# Designing a minibinder for a bacterial mRNA interferase

The target is a bacterial mRNA interferase.

Target sequence: MVSKEIRQNEIWLVNYEPSRKGELGKTARPSIVVQNNEGCVLLDTITVIPTSTKIEQYDEIYIYLKPTKQNGLNKPSAAICSHLYTISKNNFIKKIGTLNQQEIETITRAITLHLDIDV

Starting binder: SLEELIDEAEEVVRFARIALNQPEDSIFRQAYLKNAREVLQDSYRDMKEYRRKGYSSPELEELIAQAEELLERLQ

Predicted structure:
């Protein structure tokens, strides 16, 4: 098998509840890798935040993302910074794109605030 | 297209109003305001470019005006 190289700040299509290898279910979503690169290499799992096209959700902390060629999103999306998931590398289907520097800074700040990390 | 630009701008304007309505004591307020300012600036630039190229409509002019007002409030 060719191993996938998953890295911080990439956007991947991720299958959250896979029933079979390679199948896309209703839980497959564009998701942002928020794990540092050393962890991405060492561990069998990757921590991500999902995206959603439902922008007007007040019960979540999110960052509005415009679709760009670089980030590979097809529609305006919310990066849901309050919802972190640790997912097996085997459930990462394909790379969609990468965040630009401004997106990285804004999302990182929202996650830091959400988790109450003193940095 | 102009229609796609207008649809995007309407959503971005709505998001900017959501950001401005965040409670004053919310620890997330500044993150929402910064995000809104950046995406609204992008939409505003695109709308002005379309107008410069000769595209015009009452909807586009209204959105440009709203973007200008909201960007002043987001500074």
């Amino acid at each position: 098998m060719v191993s996938k190289e998953i890295r911080q700040n990439e956007i991947w299509l991720v299958n959250y509840e896979p029933s079979r290898k390679g199948e896309l279910g209703k839980t497959a979503r564009p998701s942002i890798v928020v794990q540092n690169n050393e962890g991405c290499v060492l561990l069998d799992t990757i921590t991500v935040i999902p995206t959603s096209t439902k922008i007007e959700q007040y019960d979540e902390i999110y960052i509005y993302l415009k679709p760009t060629k670089q980030n590979g999103l097809n529609k305006p999306s919310a990066a849901i910074c309050s919802h972190l998931y640790t997912i097996s590398k085997n459930n990462f289907i394909k790379k969609i794109g990468t965040l630009n520097q401004q997106e990285i800074e804004t999302i990182t700040r929202a996650i830091t605030l959400h988790l109450d990390i003193d940095v | 297209s102009l229609e796609e630009l207008i649809d995007e701008a309407e959503e971005v304007v709505r998001f900017a109003r959501i950001a401005l309505n965040q409670p004053e004591d919310s620890i997330f307020r500044q993150a929402y305001l910064k995000n809104a300012r950046e995406v609204l600036q992008d939409s505003y630039r695109d709308m002005k470019e379309y107008r410069r190229k000769g595209y015009s409509s009452p909807e586009l002019e209204e959105l440009i005006a709203q973007a200008e007002e909201l960007l002043e409030r987001l500074q």

Every structure and binding effect described here is computed rather than measured.

## The two helices

Trial 1 is p.Phe28Trp + p.Asn35Gly, on binder helix 2. Phe28 rests against target Ile61, Leu113 and His114; Asn35 contacts target Ile63, Tyr64 and Thr106 and hydrogen-bonds to Tyr64's backbone. The pair is predicted to hurt binding greatly. No reliable pose emerges: tryptophan may be too bulky, and glycine cannot supply a side-chain hydrogen bond. The starting binder remains the working design.

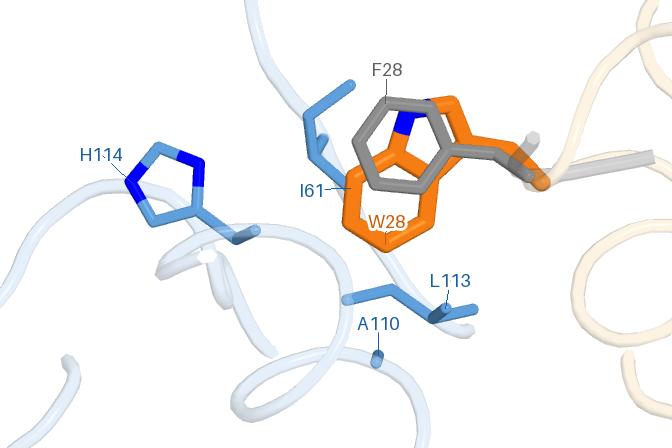
Binder p.Phe28Trp (old side chain gray, new orange) beside target Ile61, Leu113 and His114 (blue). Dashes in these pictures mark polar contacts in a single prediction; the discussion ignores those that don't recur across predictions.

Trial 2 is p.Phe15Met + p.Lys34Ser. On helix 1, Phe15 lies against target Tyr62 and Tyr64; on helix 2, Lys34 grazes target Gln102 and Thr106. These swaps leave a much weaker predicted binder. Its placement is uncertain, perhaps because methionine fits the tyrosines less well than a ring does.

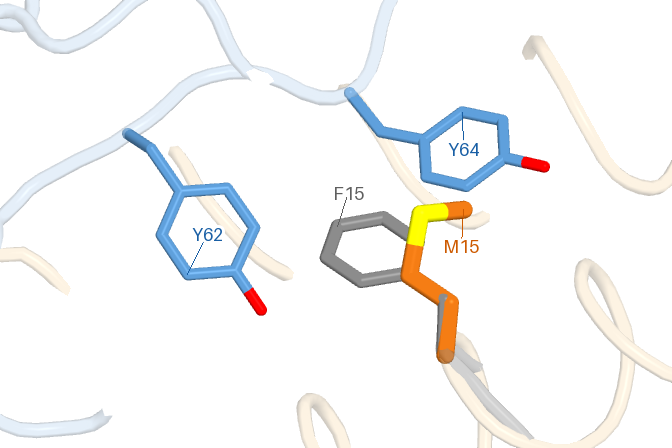
Binder p.Phe15Met, overlaid on the earlier pose, with target Tyr62 and Tyr64.

Trial 3 is p.Tyr32Phe + p.Asp42Glu, on helix 2. Tyr32 touches target Tyr62 and hydrogen-bonds to its backbone; Asp42 touches target Lys66. With both swaps in place, predicted binding is stronger, and this becomes the working design. Phe32 nestles against target Ile61 and Tyr62, and the longer Glu42 forms a salt bridge with Lys66. Binder Phe15 and Ile18 gain contact with target Ile55 and Glu56, respectively. Either better packing or charge pairing could be responsible.

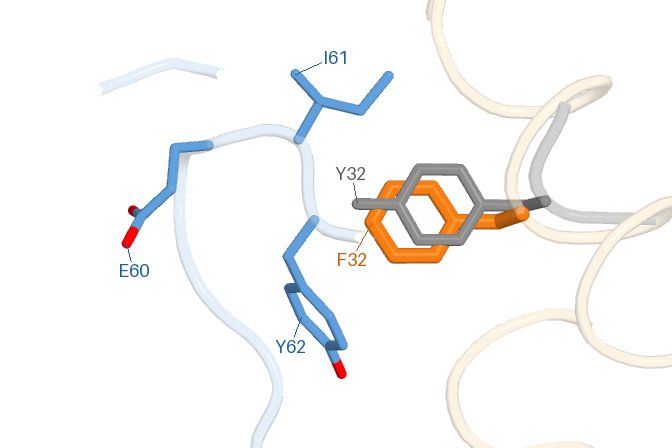
Binder p.Tyr32Phe beside target Glu60, Ile61 and Tyr62.

## Around the target's Gln57 and Gln102

Trial 4 is p.Ile18Glu + p.Gln22Tyr. Ile18, on helix 1, meets target Ile55, Glu56 and Gln57; Gln22, in a binder loop, brushes Gln57. For this pair, computed binding is far lower. Glu18 keeps only Gln57, Tyr22 skims target Ile61, and binder Arg14 and Phe15 lose target Ile55. Placing an acid near the target's Glu56 may push that loop away.

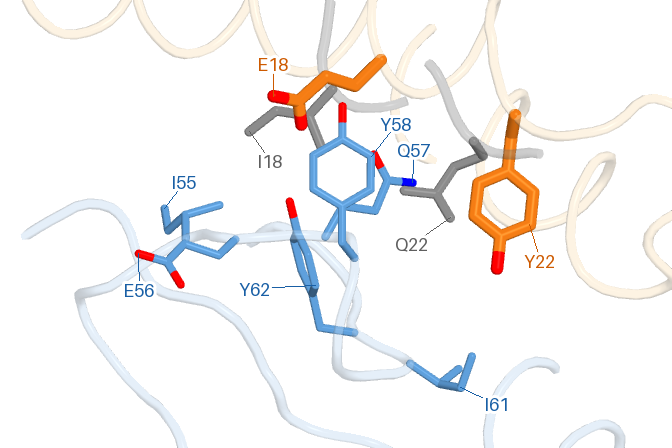
Binder p.Ile18Glu + p.Gln22Tyr near target Ile55, Glu56, Gln57 and Ile61.

Trial 5 is p.Gln22Asp + p.Glu38Thr. Gln22 brushes target Gln57, and Glu38, on helix 2, hydrogen-bonds to target Gln102. The result is expected to bind much more loosely than the working design. Asp22 finds no lasting partner, while Thr38 keeps the hydrogen bond. Helix 1 loses contacts with target Ile55 and Glu56, which may matter, though the local changes do not explain why.

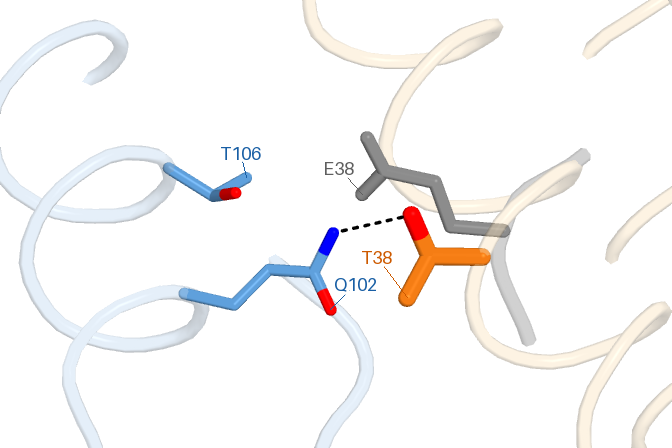
Binder p.Glu38Thr beside target Gln102 and Thr106.

## Around the target's Tyr64 and Lys66

Trial 6 is p.Val39His + p.Glu42Ser. On helix 2, Val39 sits against target Tyr64 and Lys66, and Glu42 pairs with that lysine. Against the working design, the prediction is far worse. No dependable complex appears; histidine may crowd a site suited to compact valine, though serine could contribute.

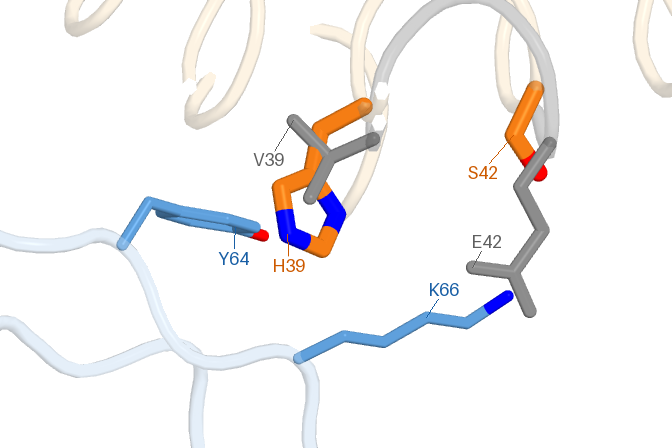
Binder p.Val39His + p.Glu42Ser beside target Tyr64 and Lys66.

Trial 7 is p.Lys34Glu + p.Glu42Thr. Binder Lys34 has no steady partner, and Glu42 pairs with target Lys66. The swaps help predicted binding, and both are kept. Glu34 forms a salt bridge with target Arg109. Thr42 still touches Lys66, while binder Glu8 loses it. The charge reversal plausibly outweighs the salt bridge given up, but neither swap is tested alone.

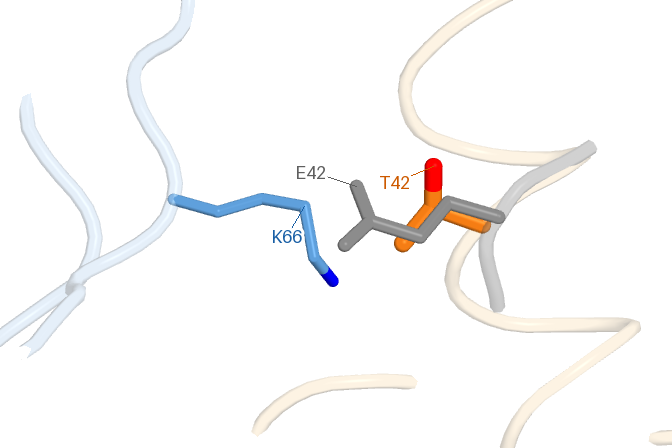
Binder p.Glu42Thr beside target Lys66.

Trial 8 is p.Glu11Met + p.Phe15Tyr. On helix 1, Glu11 touches target Pro76, and Phe15 meets target Ile55, Tyr62 and Tyr64. Swapping these in leaves a weaker binder in the model. Met11 shifts to target Ile55 and Tyr64, while Tyr15 keeps the ring's partners. Losing Pro76 or burying a hydroxyl could account for the drop.

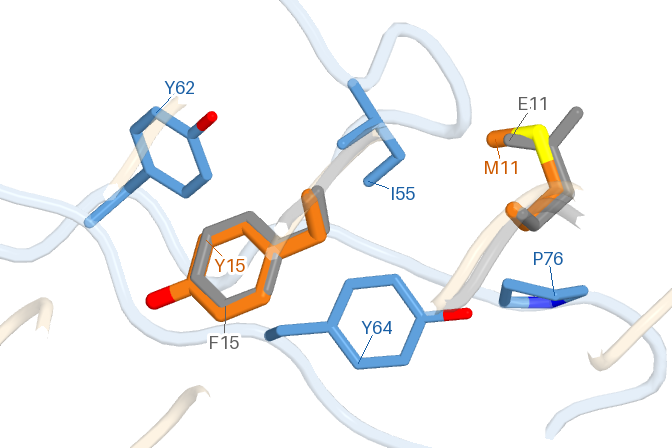
Binder p.Glu11Met + p.Phe15Tyr with target Ile55, Tyr62, Tyr64 and Pro76.

Trial 9 is p.Phe28Glu + p.Ser43Pro, on helix 2. Phe28 covers target Ile61 and Leu113; Ser43 hydrogen-bonds to target Lys66. With these swaps, modelled binding is far weaker than for the working design. The pose is unresolved. A charge probably suits the hydrophobic patch poorly, and proline may distort the helix.

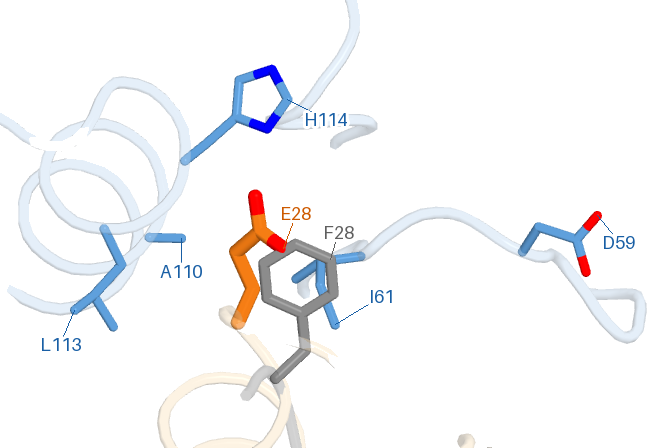
Binder p.Phe28Glu near target Asp59, Ile61 and Leu113.

Trial 10 is p.Glu11Asn + p.Ser43Asp. Glu11 touches target Pro76, and Ser43 hydrogen-bonds to target Lys66. For this pair, predicted binding is higher, so both join the working design. Asn11 retains Pro76, and Asp43 forms a salt bridge with Lys66. That lysine also regains binder Glu8 and hydrogen-bonds to the backbone of binder Val39. A better-held lysine is a plausible explanation, although Asn11 may contribute.

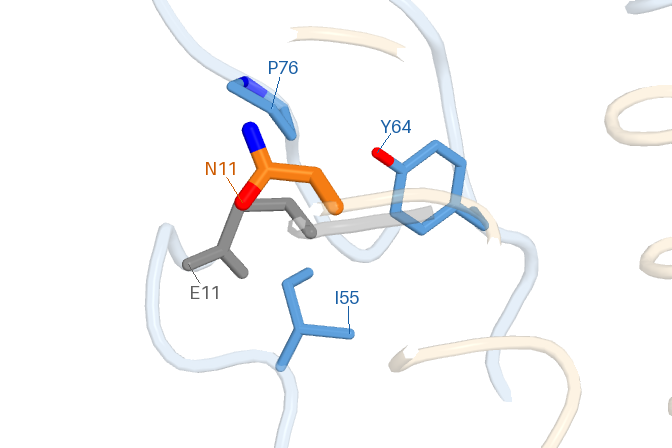
Binder p.Glu11Asn with target Ile55, Tyr64 and Pro76.

## Along the target's strand

Trial 11 is p.Phe15Pro + p.Glu38Arg. Phe15 meets target Ile55, Tyr62 and Tyr64; Glu38 leans on target Gln102. The swaps are expected to make a far looser binder. No convincing pose is found. Proline removes the ring and probably disrupts helix 1, while arginine's share is unknown.

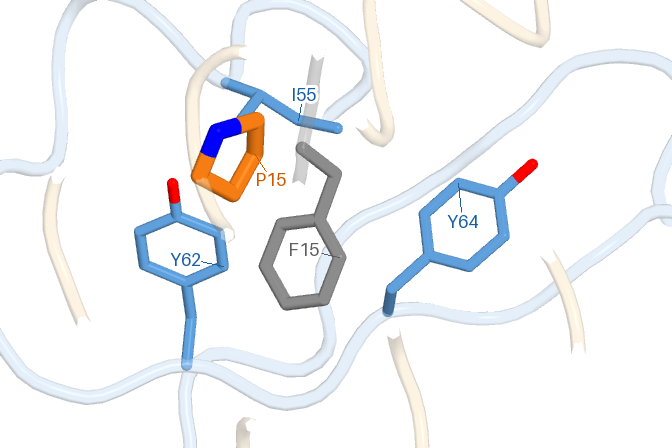
Binder p.Phe15Pro beside target Ile55, Tyr62 and Tyr64.

Trial 12 is p.Phe28Asp + p.Phe32Tyr. Both phenylalanines touch target Ile61, with Phe28 also reaching target Leu113 and Phe32 target Tyr62. Compared with the working design, the computed outcome is much worse. Asp28 keeps only Ile61, while Tyr32 adds hydrogen bonds to the target backbone at Ile61 and Tyr62. These apparently cannot repay the loss of hydrophobic cover over Leu113.

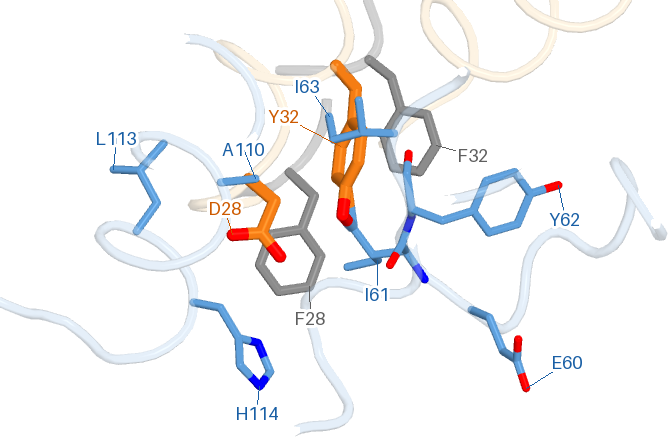
Binder p.Phe28Asp + p.Phe32Tyr with target Ile61, Tyr62, Ile63 and Leu113.

Trial 13 is p.Val12Leu + p.Phe32Leu. Val12, on helix 1, touches target Tyr64; Phe32 lies against target Ile61 and Tyr62. The pair sharply hurts predicted binding. Leu12 retains Tyr64, but Leu32 only grazes target Tyr62 and Ile63. Leucine may underfill the ring's space at 32, or its extra bulk at 12 may shift the binder.

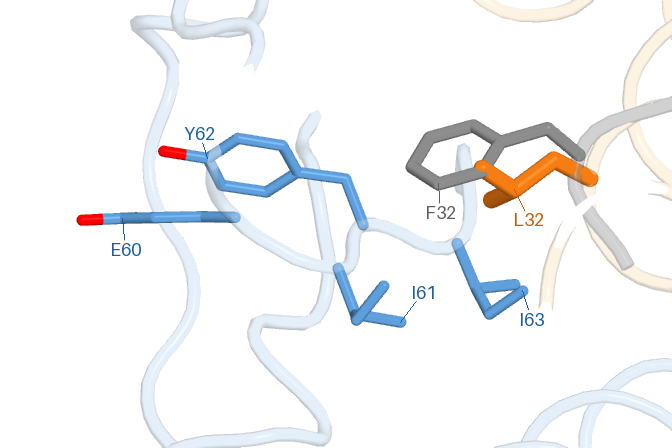
Binder p.Phe32Leu beside target Ile61, Tyr62 and Ile63.

Trial 14 is p.Phe32Asn + p.Asn35Asp. Phe32 meets target Ile61 and Tyr62; Asn35 touches target Ile63 and Tyr64, hydrogen-bonding to the latter's backbone. These swaps leave a far weaker predicted binder, with no settled pose. Likely causes are the missing ring and aspartate's inability to donate a hydrogen bond as an amide can.

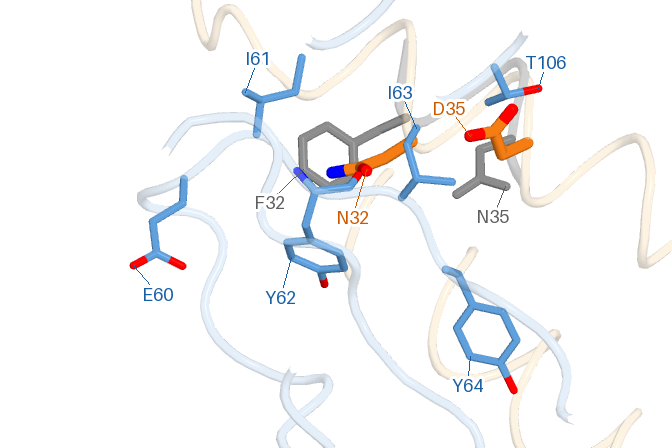
Binder p.Phe32Asn + p.Asn35Asp, overlaid on the earlier pose, with target Ile61 through Tyr64.

## Helix 1 and the adjoining loop

Trial 15 is p.Glu8Arg + p.Pro23Glu. Glu8, on helix 1, touches target Lys66; Pro23, in the binder loop, has no regular target contact. With both swaps, computed binding is far weaker, and the binder cannot be placed reliably. Arginine may repel Lys66, and removing proline may loosen the loop.

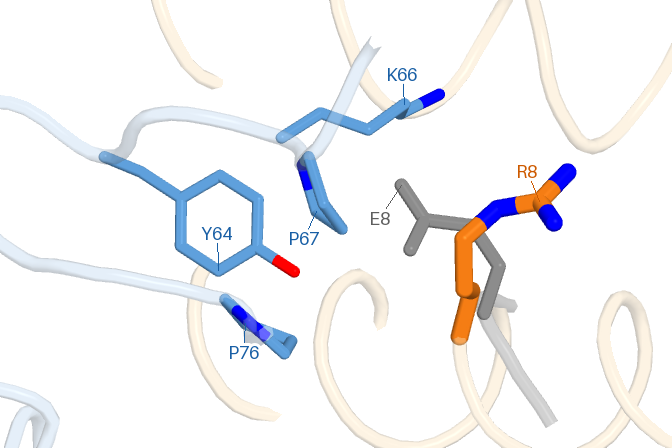
Binder p.Glu8Arg near target Tyr64, Lys66 and Pro76.

Trial 16 is p.Asn11Asp + p.Arg14Leu. Asn11 touches target Pro76, and Arg14 hydrogen-bonds to the backbone of target Ile55. For this pair, predicted binding is much lower. Asp11 keeps Pro76, but Leu14 scarcely reaches Ile55, and binder Ile18 loses it too. The arginine's hydrogen bond may help hold helix 1 against that target loop.

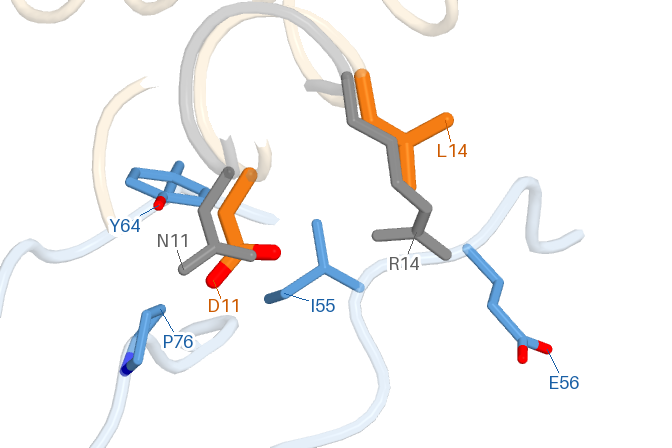
Binder p.Asn11Asp + p.Arg14Leu with target Ile55, Glu56, Tyr64 and Pro76.

## The whole interface

The best design comes from trial 10 and is predicted to be far better than the start. It carries p.Glu11Asn + p.Tyr32Phe + p.Lys34Glu + p.Asp42Thr + p.Ser43Asp.

Final binder: SLEELIDEAENVVRFARIALNQPEDSIFRQAFLENAREVLQTDYRDMKEYRRKGYSSPELEELIAQAEELLERLQ

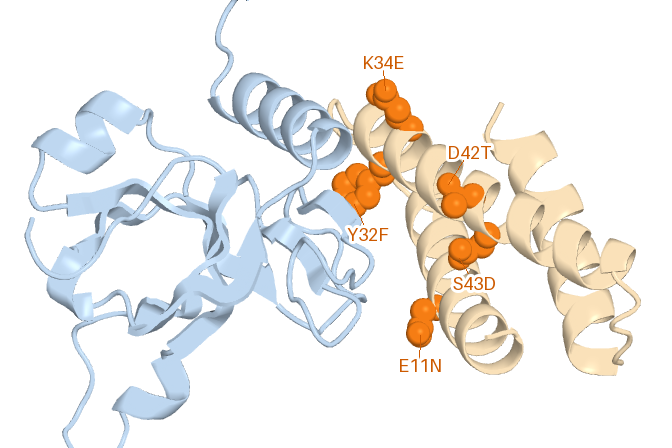
The final complex, with the target pale blue, the binder pale orange and side chains that differ from the start as orange spheres.

Because the swaps come in pairs, individual preferences remain inferences. The predictions favor phenylalanines at binder positions 15, 28 and 32, covering target Ile55, Ile61, Tyr62, Tyr64 and Leu113, supported by compact valines at 12 and 39 and isoleucine at 18. They favor binder Arg14 and Asn35 for hydrogen bonds to the target backbone, and acids at binder positions 34 and 43, facing target Arg109 and Lys66. Binder position 42 does not need a salt bridge.

They argue against charges or non-aromatic replacements at the three phenylalanines, proline or glycine within the contacting helices, and a positive charge beside the target's Lys66.